# Designing an antibody Fv against an adenosine deaminase domain-containing protein

The target, from an adenosine deaminase domain-containing protein of Bacilli: MFIMNQKRIKEEKINQLREGQTAFAETHELIRLIKRDILKYDLHVHCDETPSGCWFIPLHERISS

The starting antibody Fv: VH: QITLKESGPTLVKPTQTLTLTCTVSGFSLTSYLVHWIRQPPGKALEWLGVIKMGGNKAYNAAFMSRLTITKDNSKNQVVLTMNNMDPVDTATYYCARDDRKLDGMDYWGQGTLVTVSS VL: DIQMTQSPSSLSASVGDRVTITCKASQDVFSVLAWYQQKPGKAPKLLIYDASSRATGVPDRFSGSGYGTDFTFTISSLQPEDIATYFCQQDFSETYTFGQGTKLEIK

This is the structural model for those sequences.
């Protein structure tokens, strides 16, 4: 029996954000892991909280938007 | 091949400002974080702070009022400045590399003992 | 800040013994926990990262386990060269904190 690896799932979400894609996380644990990486690596990402989870939205540099 | 080395004064008088330089080799400061940690003689390790990739800083709250960390990516240097030194600040000061993939400090400098006394 | 509490503060064991050290976090750090070995007069050396992964060159007798707040570090068969102080460290929060250390001696 294999236990789901939250770090692996978190890395997939961070890769989405770095590629400029929106990512969604449903669990408290995954949301906290993603928020930790945003702070540690100075990622420009907004978290839009909903009752079912958090939408992580990459913030583009102000040059274009 | 990866090395970190702390350099600076080994004796500081109370109230003076300590400046230590961590010089790194074998990796780029644009790719890895470097932390400052200290250890008073016979005591536990105390994390001091880090300067992040984007230039933002994180400091231990106990020291943040008198602590500044800067870096120069082109010189491979991370500089610790600590104001208003006191005898209780006598410790071995380390710099250590944090690999983003590991979430751990995989390489450490040898450390430098800084003694604060009159 | 997340506080890290190690148990025991010191221990004495014989060569060949299984040694276990525990570390408790005051808040959930998930798997973001490292173990370091520090021999007298030397800088710390990373042994375990991500709670259970061995760093490069670390012998198989060293292992770690845990998730959340409760973590265990194990030496399966103590060797004479394992005399050291062992530290856990959480790397989850922005303010990285170390445990107080566990001093290991050989009987």
């Amino acid at each position: 029996m294999f236990i789901m690896n939250q770090k692996r799932i978190k890395e997939e979400k961070i890769n989405q954000l770095r590629e400029g894609q929106t990512a969604f996380a449903e669990t408290h644990e995954l949301i906290r892991l993603i928020k930790r990486d945003i702070l540690k690596y100075d990622l420009h990402v907004h978290c839009d909280e909903t009752p079912s989870g958090c939408w992580f939205i990459p913030l583009h540099e102000r040059i274009s938007s | 091949q990866i090395t970190l080395k702390e350099s600076g004064p080994t004796l500081v008088k109370p109230t003076q400002t300590l400046t230590l330089t961590c010089t790194v080799s074998g990796f780029s400061l644009t790719s890895y974080l470097v932390h400052w940690i200290r250890q008073p003689p016979g005591k536990a390790l105390e994390w001091l702070g880090v300067i992040k990739m984007g230039g933002n800083k994180a400091y231990n709250a106990a020291f943040m009022s008198r602590l500044t960390i800067t870096k120069d990516n082109s010189k491979n240097q991370v500089v610790l400045t600590m104001n208003n030194m006191d005898p209780v600040d006598t410790a071995t000061y380390y710099c250590a590399r944090d690999d983003r993939k590991l979430d751990g400090m995989d390489y450490w400098g040898q450390g430098t003992l800084v003694t604060v006394s009159s | 800040d997340i506080q890290m509490t190690q148990s025991p503060s010191s221990l004495s064991a014989s060569v060949g013994d299984r040694v276990t050290i525990t570390c408790k976090a005051s808040q959930d750090v998930f798997s973001v926990l490292a173990w370091y070995q520090q021999k007298p007069g030397k800088a710390p050396k990373l042994l375990i990262y991500d709670a259970s992964s061995r760093a490069t060159g670390v012998p198989d007798r060293f292992s770690g386990s845990g998730y959340g707040t409760d973590f265990t570090f194990t030496i399966s068969s103590l060797q004479p060269e394992d005399i050291a102080t062992y530290f856990c460290q959480q790397d989850f929060s922005e303010t990285y904190t170390f445990g107080q250390g566990t001093k290991l001696e050989i009987k």

The site is mostly helical. It includes the target's positively charged Lys7, Arg32, Arg36 and Lys40, alongside Leu33, Leu39, Tyr41 and a loop residue, Asp42. Binder residues are marked HC (heavy chain) or LC (light chain) and numbered sequentially along each chain, not by an antibody scheme. All structures here are models, and all binding outcomes are predicted from them rather than measured.

## 1. HC Met53 to Arg

HC Met53, in CDR-H2, only grazes target Asp42. With the starting design as the baseline, Arg raises predicted affinity and is carried forward.

It rests against target Tyr41 and hydrogen-bonds to its backbone, which may outweigh the like charge of nearby target Arg18. Elsewhere, LC Glu94 meets target Leu39, while HC Asp103 loses a salt bridge to target Lys7.

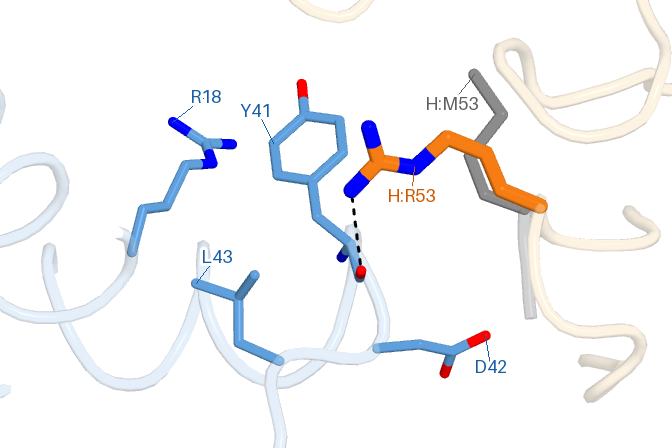
HC Met53 (gray) to Arg (orange), with target Arg18, Tyr41, Asp42 and Leu43 in blue. The close-ups each come from a single predicted structure, whose polar contacts are dashed; only those that persist from model to model count as bonds in the text.

## 2. LC Phe30 to Tyr

LC Phe30, in CDR-L1, lies against target Glu29, Arg32 and Leu33. With Tyr, predicted affinity goes down, so Phe stays.

Tyr hydrogen-bonds to target His28 but leaves Leu33. Among other shifts, two HC hydrogen bonds to target Tyr41 disappear. The new polar contacts apparently do not repay the losses.

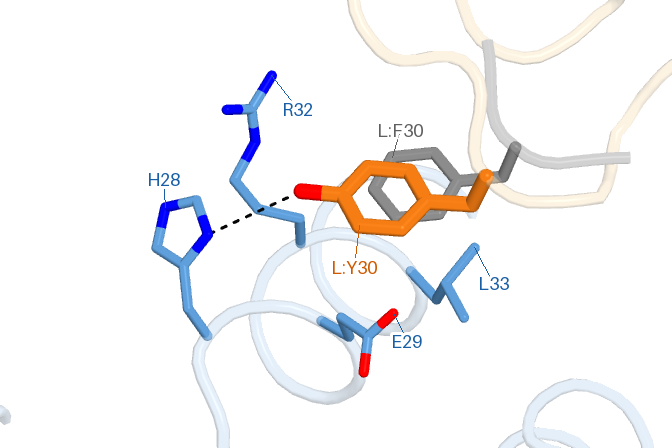
LC Phe30 to Tyr, with target His28, Glu29, Arg32 and Leu33.

## 3. LC Glu94 to Thr

LC Glu94, in CDR-L3, leans on target Leu39. Thr likely makes a much looser binder than the best design so far.

The variant has no reliable modeled placement. Short, branched Thr may fail to reach target Leu39, though that alone hardly explains so large a drop.

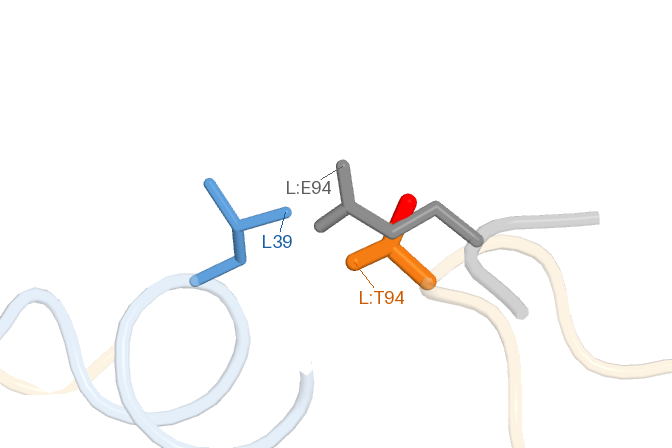
LC Glu94 to Thr, with target Leu39.

## 4. HC Asp103 to Tyr and LC Phe30 to Asn

HC Asp103, in CDR-H3, forms salt bridges with target Arg36 and Lys40 and hydrogen-bonds to Tyr41. LC Phe30 covers target Glu29, Arg32 and Leu33. Against the best design so far, the pair sharply lowers predicted affinity.

No convincing complex emerges. Losing the charge, the LC ring or both could be responsible.

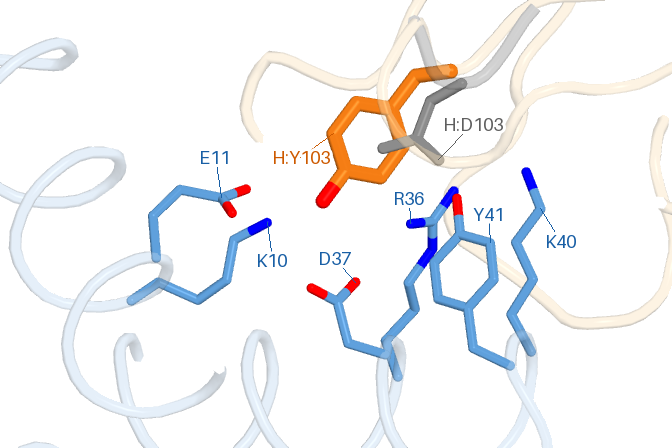
HC Asp103 to Tyr, overlaid on the earlier pose, with target residues including Arg36, Lys40 and Tyr41.

## 5. HC Asp99 to Ile

HC Asp99, in CDR-H3, makes only glancing contact with target Tyr41. With Ile, computed affinity goes far down.

The binding geometry becomes uncertain, and direct contacts do not explain why. Asp might support the loop's shape or its charge.

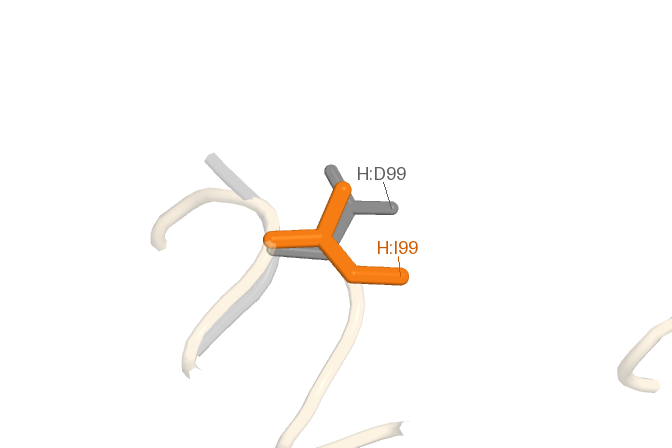
HC Asp99 to Ile, with no target residue close enough to draw.

## 6. HC Lys52 to Tyr

HC Lys52, in CDR-H2, hydrogen-bonds to the backbone of target Leu39 and touches Asp42. The Tyr variant is expected to bind far more loosely than the best design so far.

It cannot be placed with confidence. A rigid ring probably cannot reach the backbone carbonyl as a flexible Lys does.

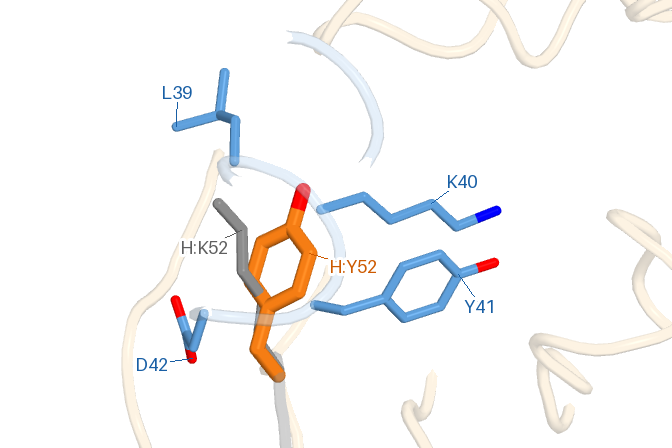
HC Lys52 to Tyr, overlaid on the earlier pose, with target Leu39 through Asp42.

## 7. HC Leu33 to Tyr and HC Asp98 to Trp

HC Leu33, in CDR-H1, contacts target Lys40 and Tyr41, while HC Asp98, in CDR-H3, forms a salt bridge with that lysine. Together, the substitutions keep predicted affinity near baseline, and neither is adopted.

HC Tyr33 hydrogen-bonds to the backbone of target Lys40, and HC Trp98 presses against target Lys40 and Tyr41. The LC gains contacts too, but HC Arg53 lets go of target Tyr41. The gains seem to offset this loss and the missing salt bridge.

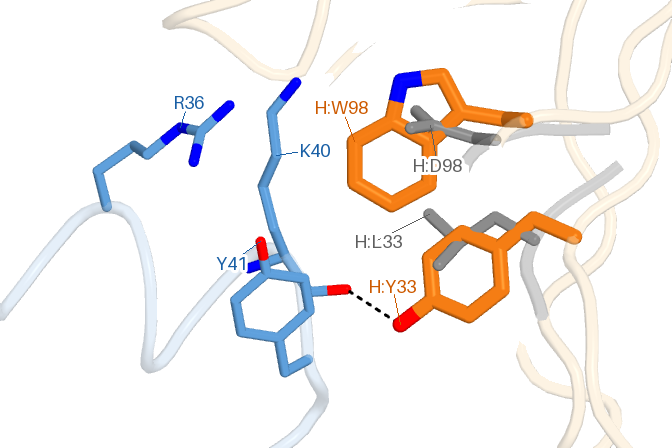
HC Leu33 to Tyr and HC Asp98 to Trp, with target Arg36, Lys40 and Tyr41.

## 8. HC Asp103 to Val and LC Phe92 to Glu

HC Asp103 pairs with target Arg36 and Lys40. LC Phe92, in CDR-L3, lies along target Arg32 and Arg36, its backbone hydrogen-bonding to the latter. Predicted affinity for this variant falls steeply.

The modeled complex is too uncertain to read. An acid at LC 92 apparently cannot make up for removing both the HC acid and the ring, but their separate costs are unknown.

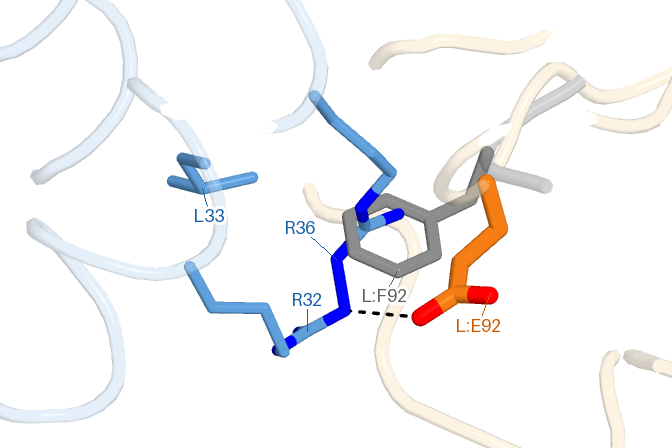
LC Phe92 to Glu, with target Arg32, Leu33 and Arg36.

## 9. HC Gly54 to Lys and LC Val32 to Leu

HC Gly54, in CDR-H2, brushes target Asp42, and LC Val32, in CDR-L1, scarcely reaches target Arg36. The pair is predicted to make a tighter binder than the best design so far, and both are carried forward.

The longer LC Leu32 settles against target Arg36, although LC Phe92 loses its hydrogen bond there. HC Lys54 only skims target Asp42 and Glu61. Better packing or added charge attraction could help, and neither is tested alone.

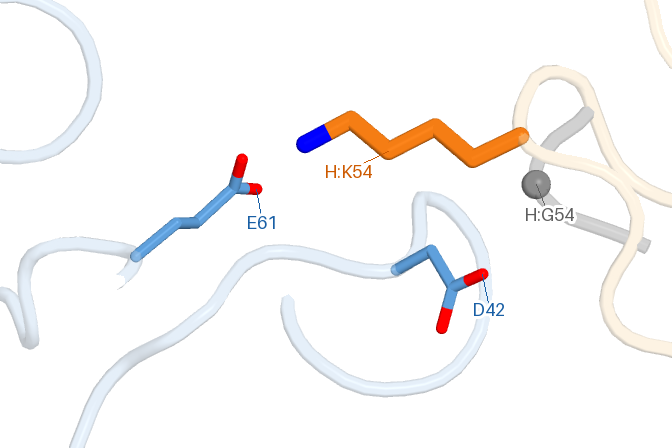
HC Gly54 to Lys, with target Asp42 and Glu61.

## 10. HC Lys52 to Arg

HC Lys52 still hydrogen-bonds to the backbone of target Leu39. From the new baseline, Arg greatly lowers predicted affinity.

No dependable binding arrangement appears. Since Arg keeps the positive charge, the size and geometry of the Lys tip probably matter.

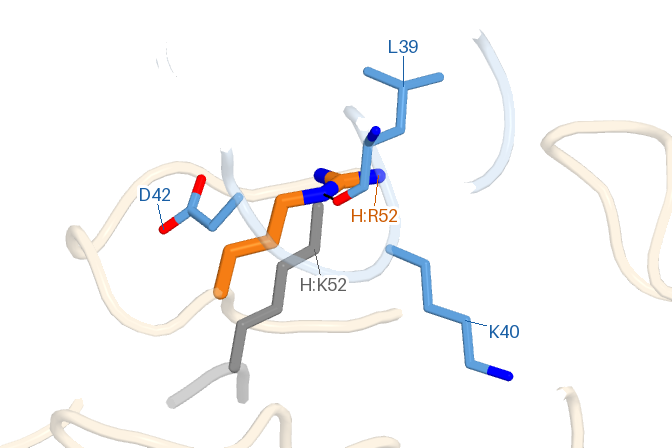
HC Lys52 to Arg, with target Leu39, Lys40 and Asp42.

## 11. LC Asp50 to Gly and LC Tyr96 to Phe

LC Asp50, in CDR-L2, forms a salt bridge with target Lys7, while LC Tyr96, in CDR-L3, lightly touches target Lys40. With both replaced, computed affinity drops sharply.

LC Phe96 and HC Lys52 now sit against target Lys40, but LC Gly50 has no lasting contact and HC Arg53 loses its hydrogen bond to target Tyr41. The missing salt bridge is a plausible cause, though this pair cannot isolate it.

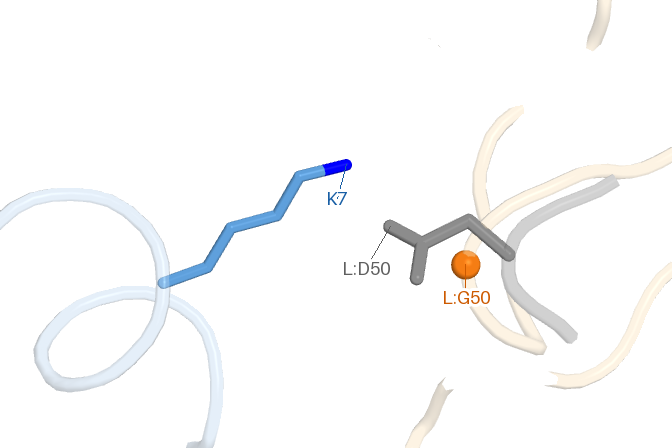
LC Asp50 to Gly, with target Lys7.

## 12. LC Asp50 to Gln

Here LC Asp50, the partner of target Lys7, changes alone. Gln likely makes the binder much looser than the best design so far.

Its position on the target is unresolved. Gln is polar but neutral and longer, suggesting that this spot needs negative charge, a short side chain or both.

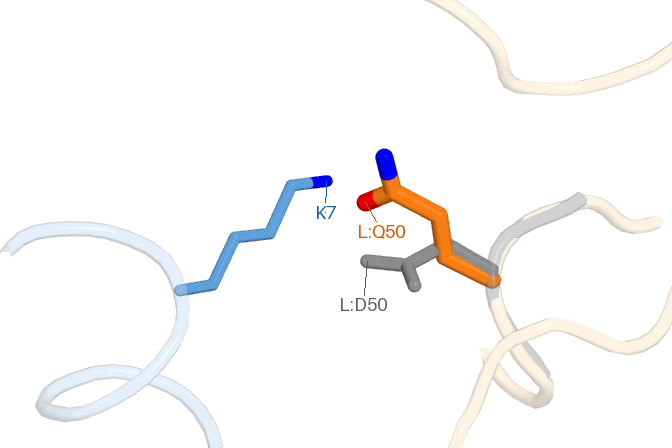
LC Asp50 to Gln, overlaid on the earlier pose, with target Lys7.

## 13. LC Phe30 to Leu and LC Asp50 to Pro

LC Phe30 spans target Glu29, Arg32 and Leu33, and LC Asp50 pairs with target Lys7. Relative to the best design so far, these substitutions greatly lower predicted affinity.

There is no trustworthy complex to inspect. Pro removes the charge and may distort the loop, while Leu offers less flat surface than Phe. Either could contribute.

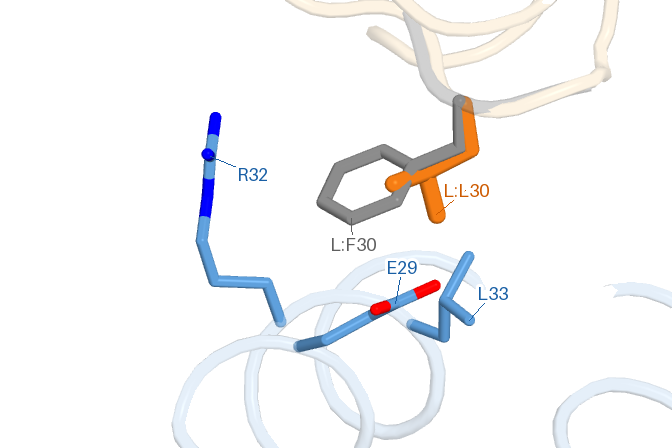
LC Phe30 to Leu, overlaid on the earlier pose, with target Glu29, Arg32 and Leu33.

## 14. HC Arg53 to Met

HC Arg53 hydrogen-bonds to the backbone of target Tyr41 and sits near target Arg18. With the original Met restored, predicted affinity is about flat, and Arg stays.

Met nestles against target Tyr41, perhaps trading the hydrogen bond for packing and less repulsion. The earlier advantage of Arg seems to depend on context, which now includes HC Lys54 next door.

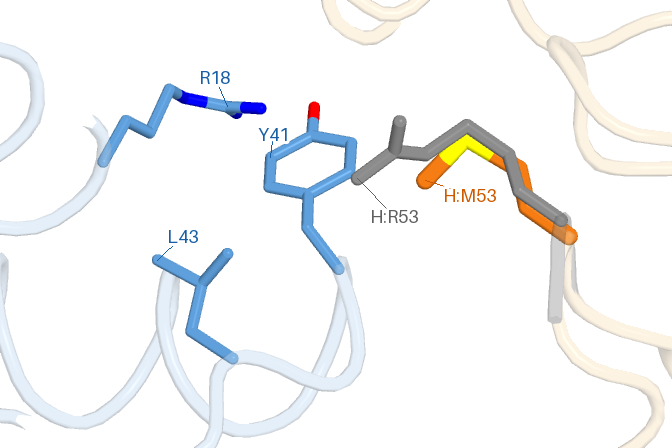
HC Arg53 to Met, with target Arg18, Tyr41 and Leu43.

## 15. HC Lys52 to Tyr

This substitution returns with HC Lys54 and LC Leu32 in place, again replacing the partner of the target's Leu39 backbone. The variant is predicted to bind far more loosely than the best design so far.

Its placement is again unreliable, supporting a specific need for Lys.

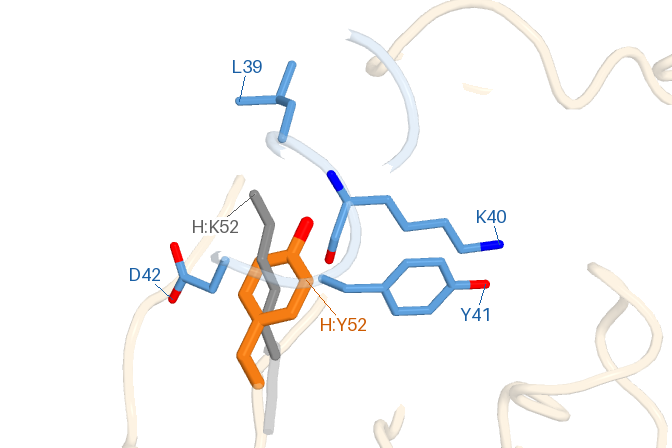
HC Lys52 to Tyr, overlaid on the earlier pose, with target Leu39 through Asp42.

## 16. HC Gly104 to Ala

HC Gly104, in CDR-H3, has no consistent contact with the target. With the best design so far as the baseline, Ala raises predicted affinity and is kept.

Ala makes no regular contact either, but HC Arg100 gains a salt bridge to target Glu11, and HC Lys52 and LC Tyr96 close against target Lys40. The added methyl may act indirectly by restricting the loop.

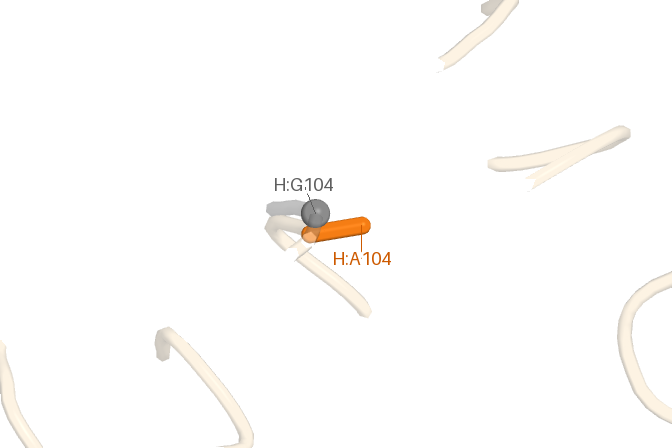
HC Gly104 to Ala, with no target residue close enough to draw.

## What this target wants

The best design overall is variant 16: VH: QITLKESGPTLVKPTQTLTLTCTVSGFSLTSYLVHWIRQPPGKALEWLGVIKRKGNKAYNAAFMSRLTITKDNSKNQVVLTMNNMDPVDTATYYCARDDRKLDAMDYWGQGTLVTVSS VL: DIQMTQSPSSLSASVGDRVTITCKASQDVFSLLAWYQQKPGKAPKLLIYDASSRATGVPDRFSGSGYGTDFTFTISSLQPEDIATYFCQQDFSETYTFGQGTKLEIK

It carries HC Met53 to Arg, HC Gly54 to Lys, HC Gly104 to Ala and LC Val32 to Leu. It is predicted to bind far better than the start, with moderate confidence in the modeled interface.

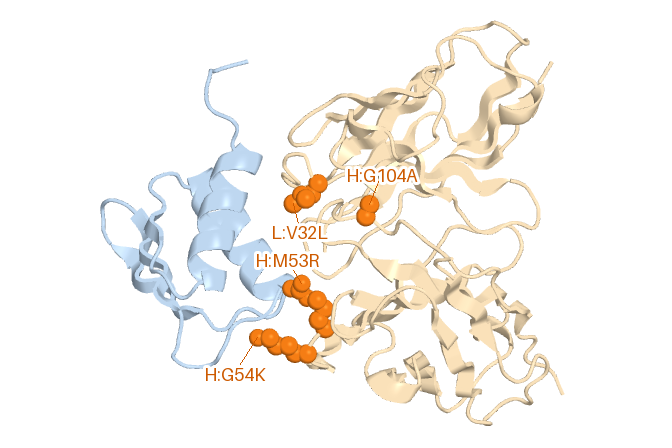
The final complex, with the target pale blue, the binder pale orange and substituted side chains as orange spheres.

The predictions favor acids facing the target's positive charges: HC Asp103 and LC Asp91 at target Arg36 and Lys40, and LC Asp50 at target Lys7. HC Asp98 also pairs with target Lys40, though Trp is tolerated there alongside HC Tyr33.

Around these charges, they favor nonpolar packing from LC Phe30, LC Leu32 and LC Phe92 along the target helix from Glu29 to Arg36. At target Leu39, they prefer HC Lys52 for the backbone hydrogen bond and LC Glu94 for packing. Either Arg or Met can serve at HC 53 in the later background, and Ala is preferred to Gly at HC 104.

They argue against neutral residues at LC 50, Arg or Tyr at HC 52, Tyr at LC 30, Thr at LC 94 and Ile at HC 99, even though that last position hardly meets the target. Replacing HC Asp103 or LC Phe92 also looks risky, although that evidence comes only from paired substitutions.